The target is the molecular chaperone Tir from Chlamydiia, or possibly one domain of it, and the binder is a 66-residue minibinder.

Target sequence: MIPLAQFCKQLSLDLGLEEPLKEETPGVFNLAVEEDMIIKISTVGEGVSFYAFLCECPKENVELFLTDIMDANLYGYITRNAVLGLSEDGNQLTLSHTIDYNIDYKTFNELLQDFYNVAIFWREQTLNNLNVNRQ

Starting binder: NPDDPEIFYFRFRNKSTGDIKSGRIILSGLGIQLFLDPSDTPIDDEDRRNAVRIYLDFIDYVKSLQ

The two are predicted to dock like this:
Amino acid sequence: MIPLAQFCKQLSLDLGLEEPLKEETPGVFNLAVEEDMIIKISTVGEGVSFYAFLCECPKENVELFLTDIMDANLYGYITRNAVLGLSEDGNQLTLSHTIDYNIDYKTFNELLQDFYNVAIFWREQTLNNLNVNRQ
Amino acid sequence: NPDDPEIFYFRFRNKSTGDIKSGRIILSGLGIQLFLDPSDTPIDDEDRRNAVRIYLDFIDYVKSLQ
């Protein structure tokens, strides 16, 4: 099992946070990475899970949008093996990534950076589609 | 409910090729996630439309329970 509290303490130092990440509930930490995006970092088995709400799901061209999500999930390399999904009400785009094996801090930090980059990419792509593809 | 995943398996035949494709929808605390299984045969536009329609129907079903 990874020492998530120790990893989050080190992460807090590396990111220069004014206050260290705090454990919201046992095994769960929240990292704010943009003014409106929070990455939830949780223990899962021997490893860790990342989760974020990205943005609202488009109301127009939803079938084309869902096709893009399905393709991204299918091929994995576009999401760096993270998974795109929708909230239960279908209104919000989500991203999750679970690593169910033990990793060191270096690997943890690299996977978290990958997750952040994928999250930002898909949020921006979705928001740009809302602005550009008004036909 | 807590994070207790429910997995819904589906499969369909591609009418153009005759190939069988499959996938899953996972309902959990992470929301509703669609996975189309990897296949030895190409995933084409018909497959994509089939999977997306199943996903939309499932979302409508979940919304109807609320």

The site on the target combines a helical face, including Leu66, Met70 and Asp71, with strands carrying Tyr51, Val83, Leu86 and Ser96, and a loop containing Glu88. The binder meets it mainly with its third strand and its helix. Every structure and binding change here is a computational prediction, not an observation. Each mutant is made from the current lead, initially the starting binder, and compared with it.

## Position 34

Leu34, in the binder's third strand, rests on target Met70. How would binding shift if the binder took on L34P?

Prediction: It would probably not shift.

Proline still meets Met70 and adds a backbone hydrogen bond to target Asn73, while binder Leu36 and Arg48 let go of Met70. The gain may offset the losses. The mutation is not kept.

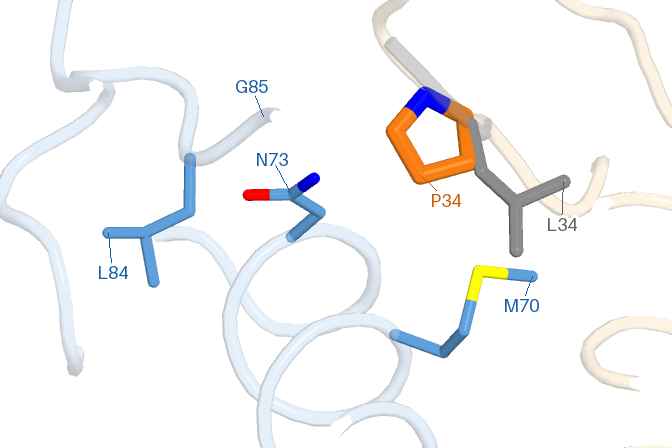
L34P near target Met70 and Asn73, with the old side chain gray, the new one orange and target residues blue. Here and below, any dashes link polar atoms that lie close in one sampled model; the text goes by what most predictions agree on, which may be fewer bonds.

## Position 33

Next along the strand, Gln33 lies against target Val83 and hydrogen-bonds to target Ser96. What is your call on Q33E: keep, cut, or indifferent?

Prediction: Cut; binding worsens.

Both contacts survive, although binder Leu30 loses Ser96. The shape hardly changes, so the likely cost is a negative charge partly buried beside a nonpolar valine.

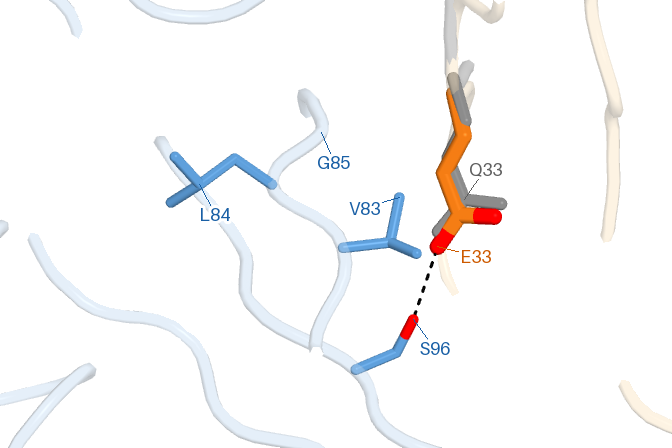
Q33E with target Val83 and Ser96.

## Positions 30 and 36

Binder Leu30, in a loop, touches target Tyr51 and Ser96, and Leu36, in the third strand, touches target Met70. Is L30T + L36K a help, a hindrance, or neither?

Prediction: A major hindrance.

No reliable bound arrangement emerges. Threonine offers less nonpolar surface and lysine brings charge toward a methionine, so either could be responsible.

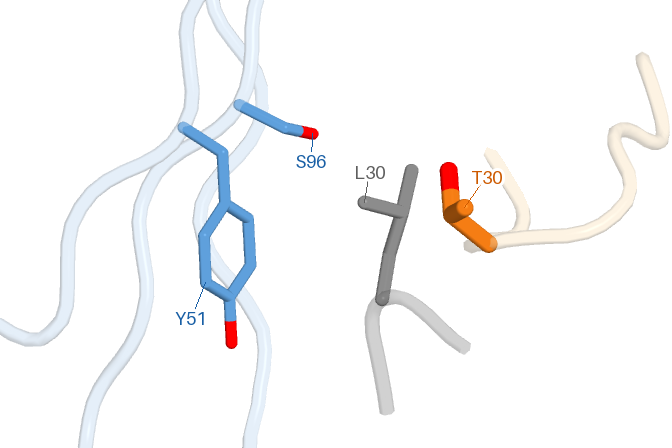
L30T, with the mutant overlaid on the earlier design's pose, near target Tyr51 and Ser96.

## Positions 35 and 63

The binder's strand residue Phe35 sits on target Val83, and its helix residue Lys63 touches target Asp89. What happens to affinity when F35I + K63E is introduced?

Prediction: Affinity holds steady.

Ile35 only grazes Val83, and Glu63 finds no lasting partner. Binder Ile59 gains target Leu86, while binder Leu27 and Leu30 lose Glu88 and Ser96, respectively. Neither original side chain seems essential. The lead is unchanged.

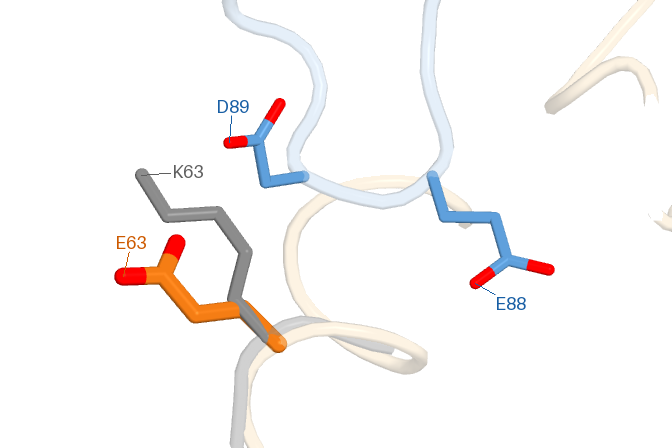
K63E near target Glu88 and Asp89.

## Position 32

Binder Ile32, in the third strand, makes a backbone-to-backbone hydrogen bond with target Leu86 and leans on target Glu88. In which direction does I32D push binding?

Prediction: Sharply downward.

The model cannot place this mutant with confidence. Aspartate is a poor strand former and would put negative charge beside Glu88, both plausible threats to the backbone pairing.

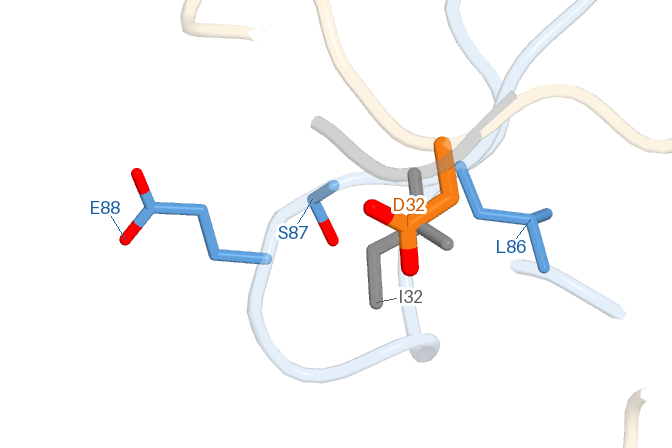
I32D with target Leu86, Ser87 and Glu88.

## Positions 35 and 36

Return to binder Phe35, on target Val83, and Leu36, on target Met70. How would binding respond to F35H + L36M?

Prediction: It would probably strengthen.

Each new residue keeps its predecessor's partner, so the contacts do not explain the gain. Flexible methionine may fit Met70 better, or the smaller, more polar ring may suit its surroundings; neither is tested alone. This mutant becomes the current lead.

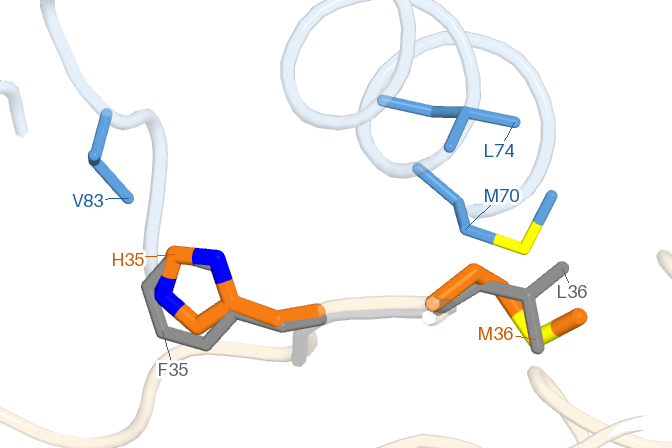
F35H + L36M with target Met70, Leu74 and Val83.

## Position 34 again

In the new lead, binder Leu34 rests on target Met70 and also has a backbone hydrogen bond to target Asn73. Keep, cut, or indifferent for L34S?

Prediction: Cut; binding worsens greatly.

Serine reaches Met70, but the Asn73 bond goes. Binder Met36 and Arg48 leave Met70 as Ala51 and Tyr55 move onto it, and Ile59 meets target Leu86. Since proline was tolerated, the likely problem is trading a nonpolar side chain for a small polar one.

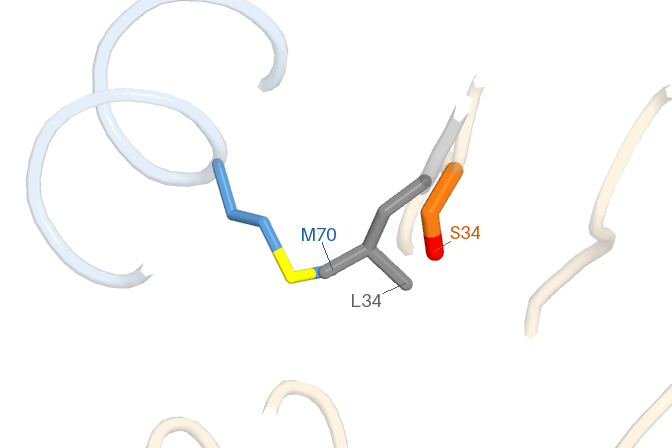
L34S beside target Met70.

## Position 66

Gln66, at the binder's C-terminus, just brushes target Glu88. What is your verdict on Q66H: help, hindrance, or neither?

Prediction: Neither, really.

Histidine makes the same glancing contact, and a residue so peripheral probably contributes little. The lead keeps glutamine.

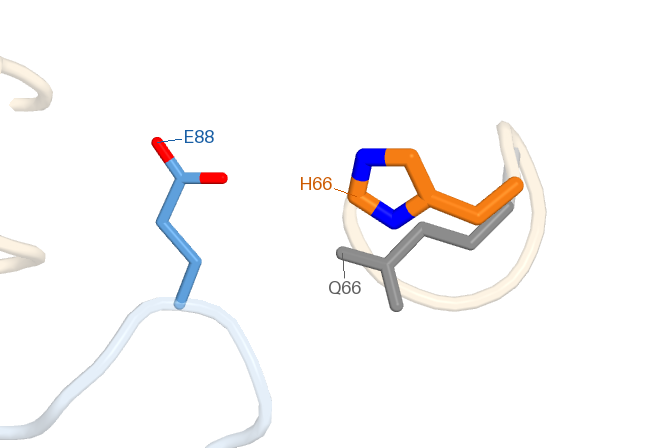
Q66H near target Glu88.

## Positions 33 and 35

Binder Gln33 and His35 both touch target Val83, and Gln33 also hydrogen-bonds to target Ser96. What happens to affinity with Q33V + H35V?

Prediction: Affinity falls.

Val33 stays on Val83 but cannot make the side-chain hydrogen bond, and Val35 has no consistent contact. Valine suits strands, yet here it probably gives up too much reach and bonding. The lead stands.

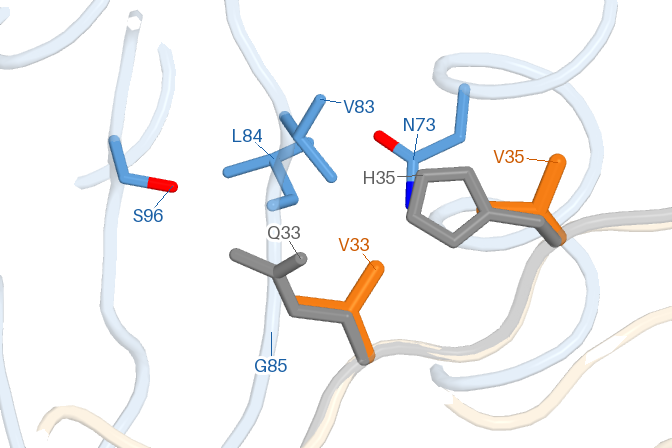
Q33V + H35V with target Asn73, Val83 and Ser96.

## Positions 30 and 34

In the current lead, Leu30 lies against target Tyr51, while Leu34 engages target Met70 and Asn73. Which way does L30I + L34Q push binding?

Prediction: Far downward.

No convincing complex forms in the model. After the serine result, a polar residue at 34 is the natural suspect, but this pair cannot clear isoleucine, which branches closer to the backbone than leucine.

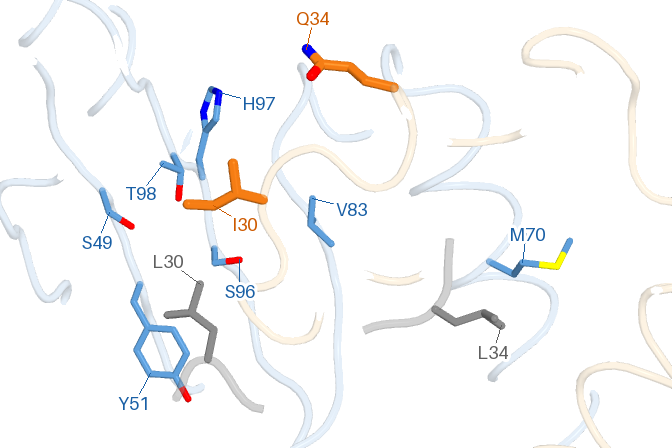
L30I + L34Q, overlaid on the earlier design's pose, near target Tyr51, Met70 and Val83.

## Positions 32 and 55

Binder Ile32 pairs with the backbone of target Leu86 and touches Glu88. From the binder's helix, Tyr55 covers target Leu66 and Leu86. How would binding shift with I32T + Y55E?

Prediction: It would likely weaken.

Thr32 preserves the backbone bond, perhaps because it branches like isoleucine, but both it and binder Leu27 lose Glu88. Glu55 scarcely reaches Leu86. Binder Leu30 gains a backbone hydrogen bond to target Tyr51, and Ile59 meets target Gly90, apparently too little to repay the lost nonpolar packing. Neither mutation is kept.

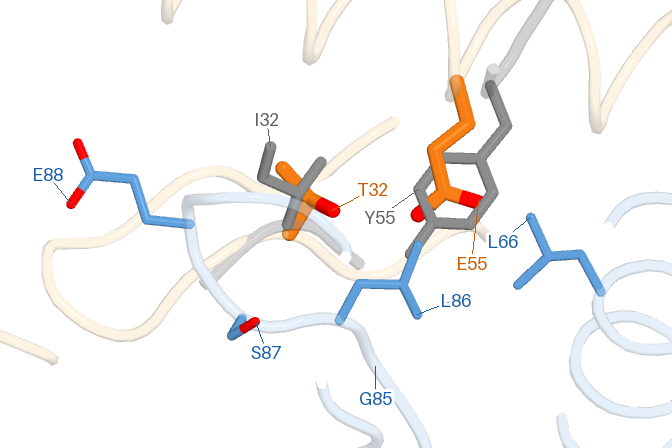
I32T + Y55E with target Leu66, Leu86 and Glu88.

## Positions 48 and 55

Arg48, in the binder's helix, lies across target Thr67, Met70 and Asp71, forming a salt bridge with Asp71. Tyr55 covers the target's Leu66 and Leu86. Your call on R48V + Y55L?

Prediction: Cut; binding becomes much worse.

Val48 touches Met70, Asp71 and Leu74 without a salt bridge, and binder Asp45 now sits near the like-charged Asp71. Leu55 holds only Leu86. Binder Val52 gains Met70, but Leu34 and Met36 lose it, and the bond to target Asn73 breaks. Lost charge pairing and disturbed packing may both contribute.

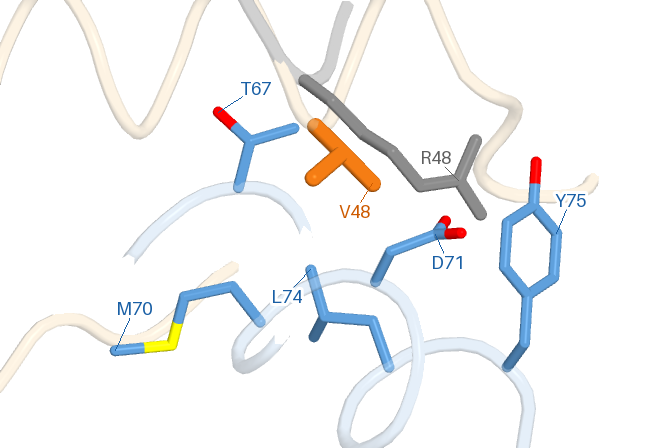
R48V with target Thr67, Met70, Asp71 and Leu74.

## Position 48

Consider binder Arg48 alone, with its packing on target Thr67 and Met70 and its salt bridge to Asp71. Does R48W help, hinder, or do neither?

Prediction: It hinders severely.

The mutant has no dependable docked position. Tryptophan offers bulk but no charge, and its rigid rings may fit poorly. Arginine presumably suits this spot because its flexible stem packs while its tip pairs with the acid.

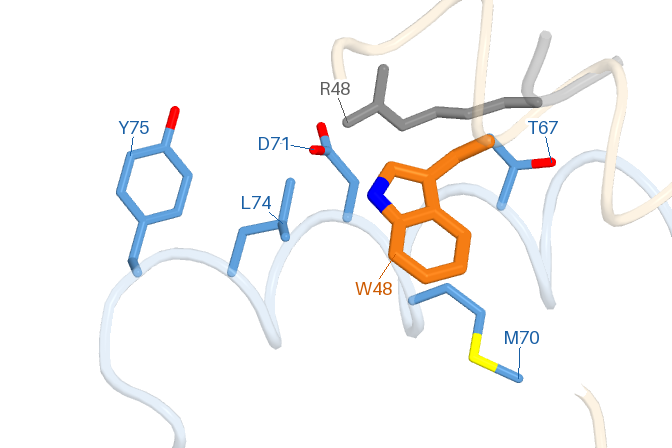
R48W with target Thr67, Met70 and Asp71.

## Position 27

Leu27, in the binder's second strand, touches target Glu88. What happens to affinity when L27P is introduced?

Prediction: Affinity stays about level.

Proline makes no stable contact, but binder Val62 picks up Glu88. The leucine contact appears replaceable, though with no gain the lead stays as it is.

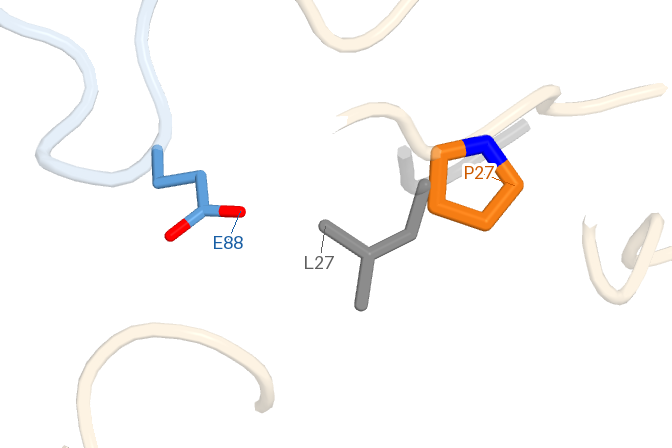
L27P near target Glu88.

## Positions 52 and 56

On the binder's helix, Val52 and Leu56 both press against target Glu63 and Leu66, and Val52 also meets Thr67. In which direction does V52H + L56K push binding?

Prediction: Steeply downward.

The model finds no trustworthy binding mode. Histidine may crowd the meeting of the helices, and lysine, though it could pair with Glu63, is a poor cover for Leu66. Their effects cannot be separated.

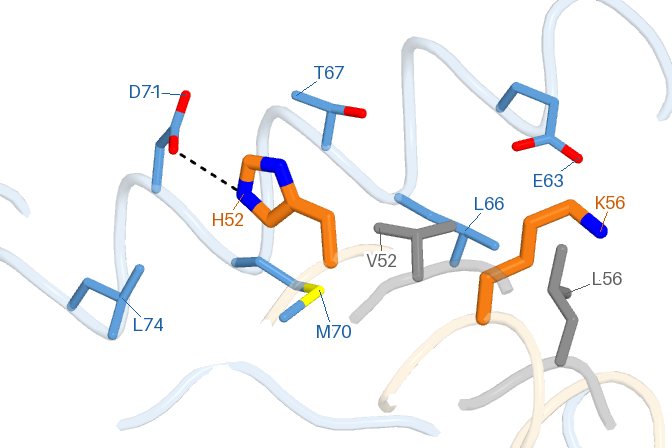
V52H + L56K with target Glu63, Leu66 and Thr67.

## Positions 37 and 51

The binder's loop residue Asp37 only skims target Leu74, and its helix residue Ala51 only skims target Met70. How would binding shift if it took on D37G + A51I?

Prediction: It would likely weaken a great deal.

The bound arrangement becomes uncertain. Isoleucine may not fit where alanine does, or glycine may loosen the loop that follows the binding strand.

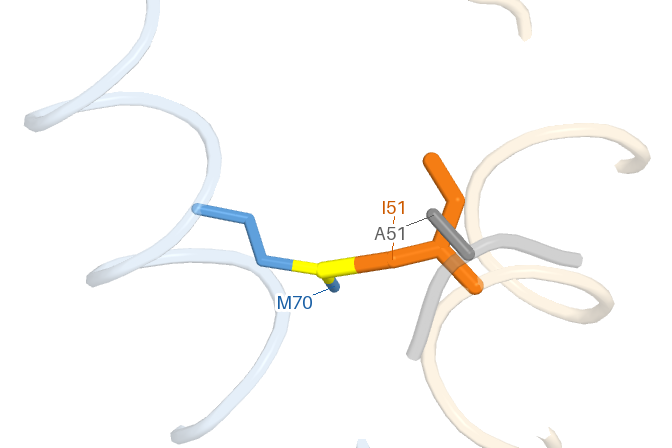
A51I beside target Met70.

## Positions 37 and 51 again

Start once more from binder Asp37 and Ala51, with their faint contacts to target Leu74 and Met70. Keep, cut, or indifferent for D37G + A51S?

Prediction: Cut; binding drops heavily.

Gly37 has no regular partner, Ser51 still grazes Met70, and binder Leu34 loses its bond to target Asn73. Bulk at 51 cannot explain both results. Suspicion falls on the shared D37G, although position 51 might simply need alanine.

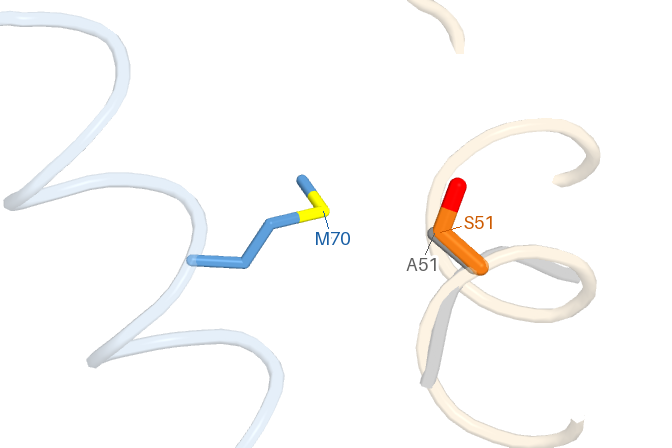
A51S beside target Met70.

## Position 34 on its own

Binder Leu34 still lies on target Met70, its backbone bonded to target Asn73. Is L34Q a help, a hindrance, or neither?

Prediction: A serious hindrance.

Again the binder cannot be placed reliably, so this mutation is enough to cause a loss like that of L30I + L34Q. With proline tolerated and both serine and glutamine costly, the position appears to need nonpolar character more than a particular length.

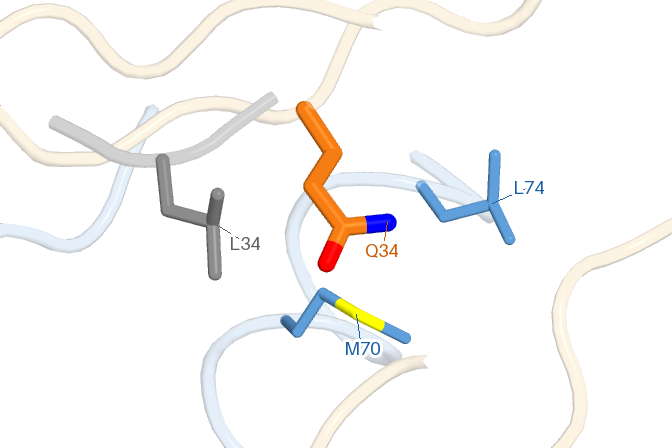
L34Q, overlaid on the earlier design's pose, near target Met70 and Leu74.

## Position 31

Gly31, in the loop before the binder's third strand, makes only slight contact with target Leu86 and Glu88. What happens to affinity when G31E is introduced?

Prediction: Affinity rises substantially.

Glutamate lies against target Tyr51 and Thr94 and hydrogen-bonds to Thr94 and Ser96. Binder Gly29 gains a backbone hydrogen bond to Glu88, and Ile59 settles on Leu86. The side chain probably fills unused space, where the target's hydroxyl groups can satisfy its carboxylate. This mutant becomes the current lead.

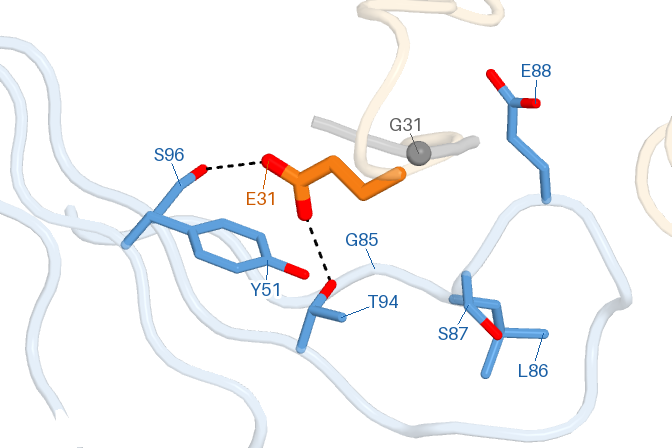
G31E with target Tyr51, Glu88, Thr94 and Ser96.

## What the target wants

The best design overall carries G31E + F35H + L36M. It is predicted to bind far better than the starting binder, with a confidently modelled interface.

Final binder: NPDDPEIFYFRFRNKSTGDIKSGRIILSGLEIQLHMDPSDTPIDDEDRRNAVRIYLDFIDYVKSLQ

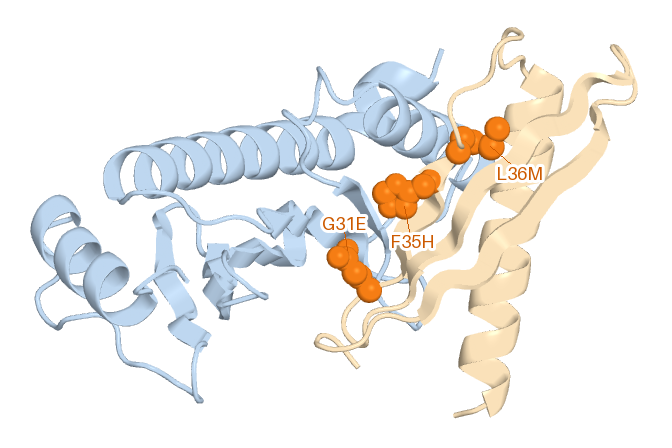
The final complex, with the target pale blue, the binder pale orange and the side chains that differ from the start as orange spheres.

Along the binder's third strand and the loop before it, the predictions favor Glu31, bonding to target Thr94 and Ser96; a strand-friendly, nonpolar Ile32, paired with the backbone of target Leu86; and neutral Gln33, bonding to Ser96. They favor a nonpolar residue at 34 against target Met70, and His35 with Met36 as a pair, covering target Val83, Met70 and Leu74.

On the binder's helix, they favor Arg48 for its salt bridge to target Asp71. Evidence from paired mutations also supports keeping Val52, Tyr55 and Leu56 around target Leu66, along with Leu30, Asp37 and Ala51. Binder positions 27, 63 and 66 look more forgiving.

The predictions argue against acids at binder positions 32 and 33, polar side chains at 34, and loss of the positive charge at 48. They also call for caution with glycine at 37 and with charges facing the target's nonpolar patches. Glutamate is favored at 31 and disfavored at 33, so a charge has to be judged by the partners within its reach.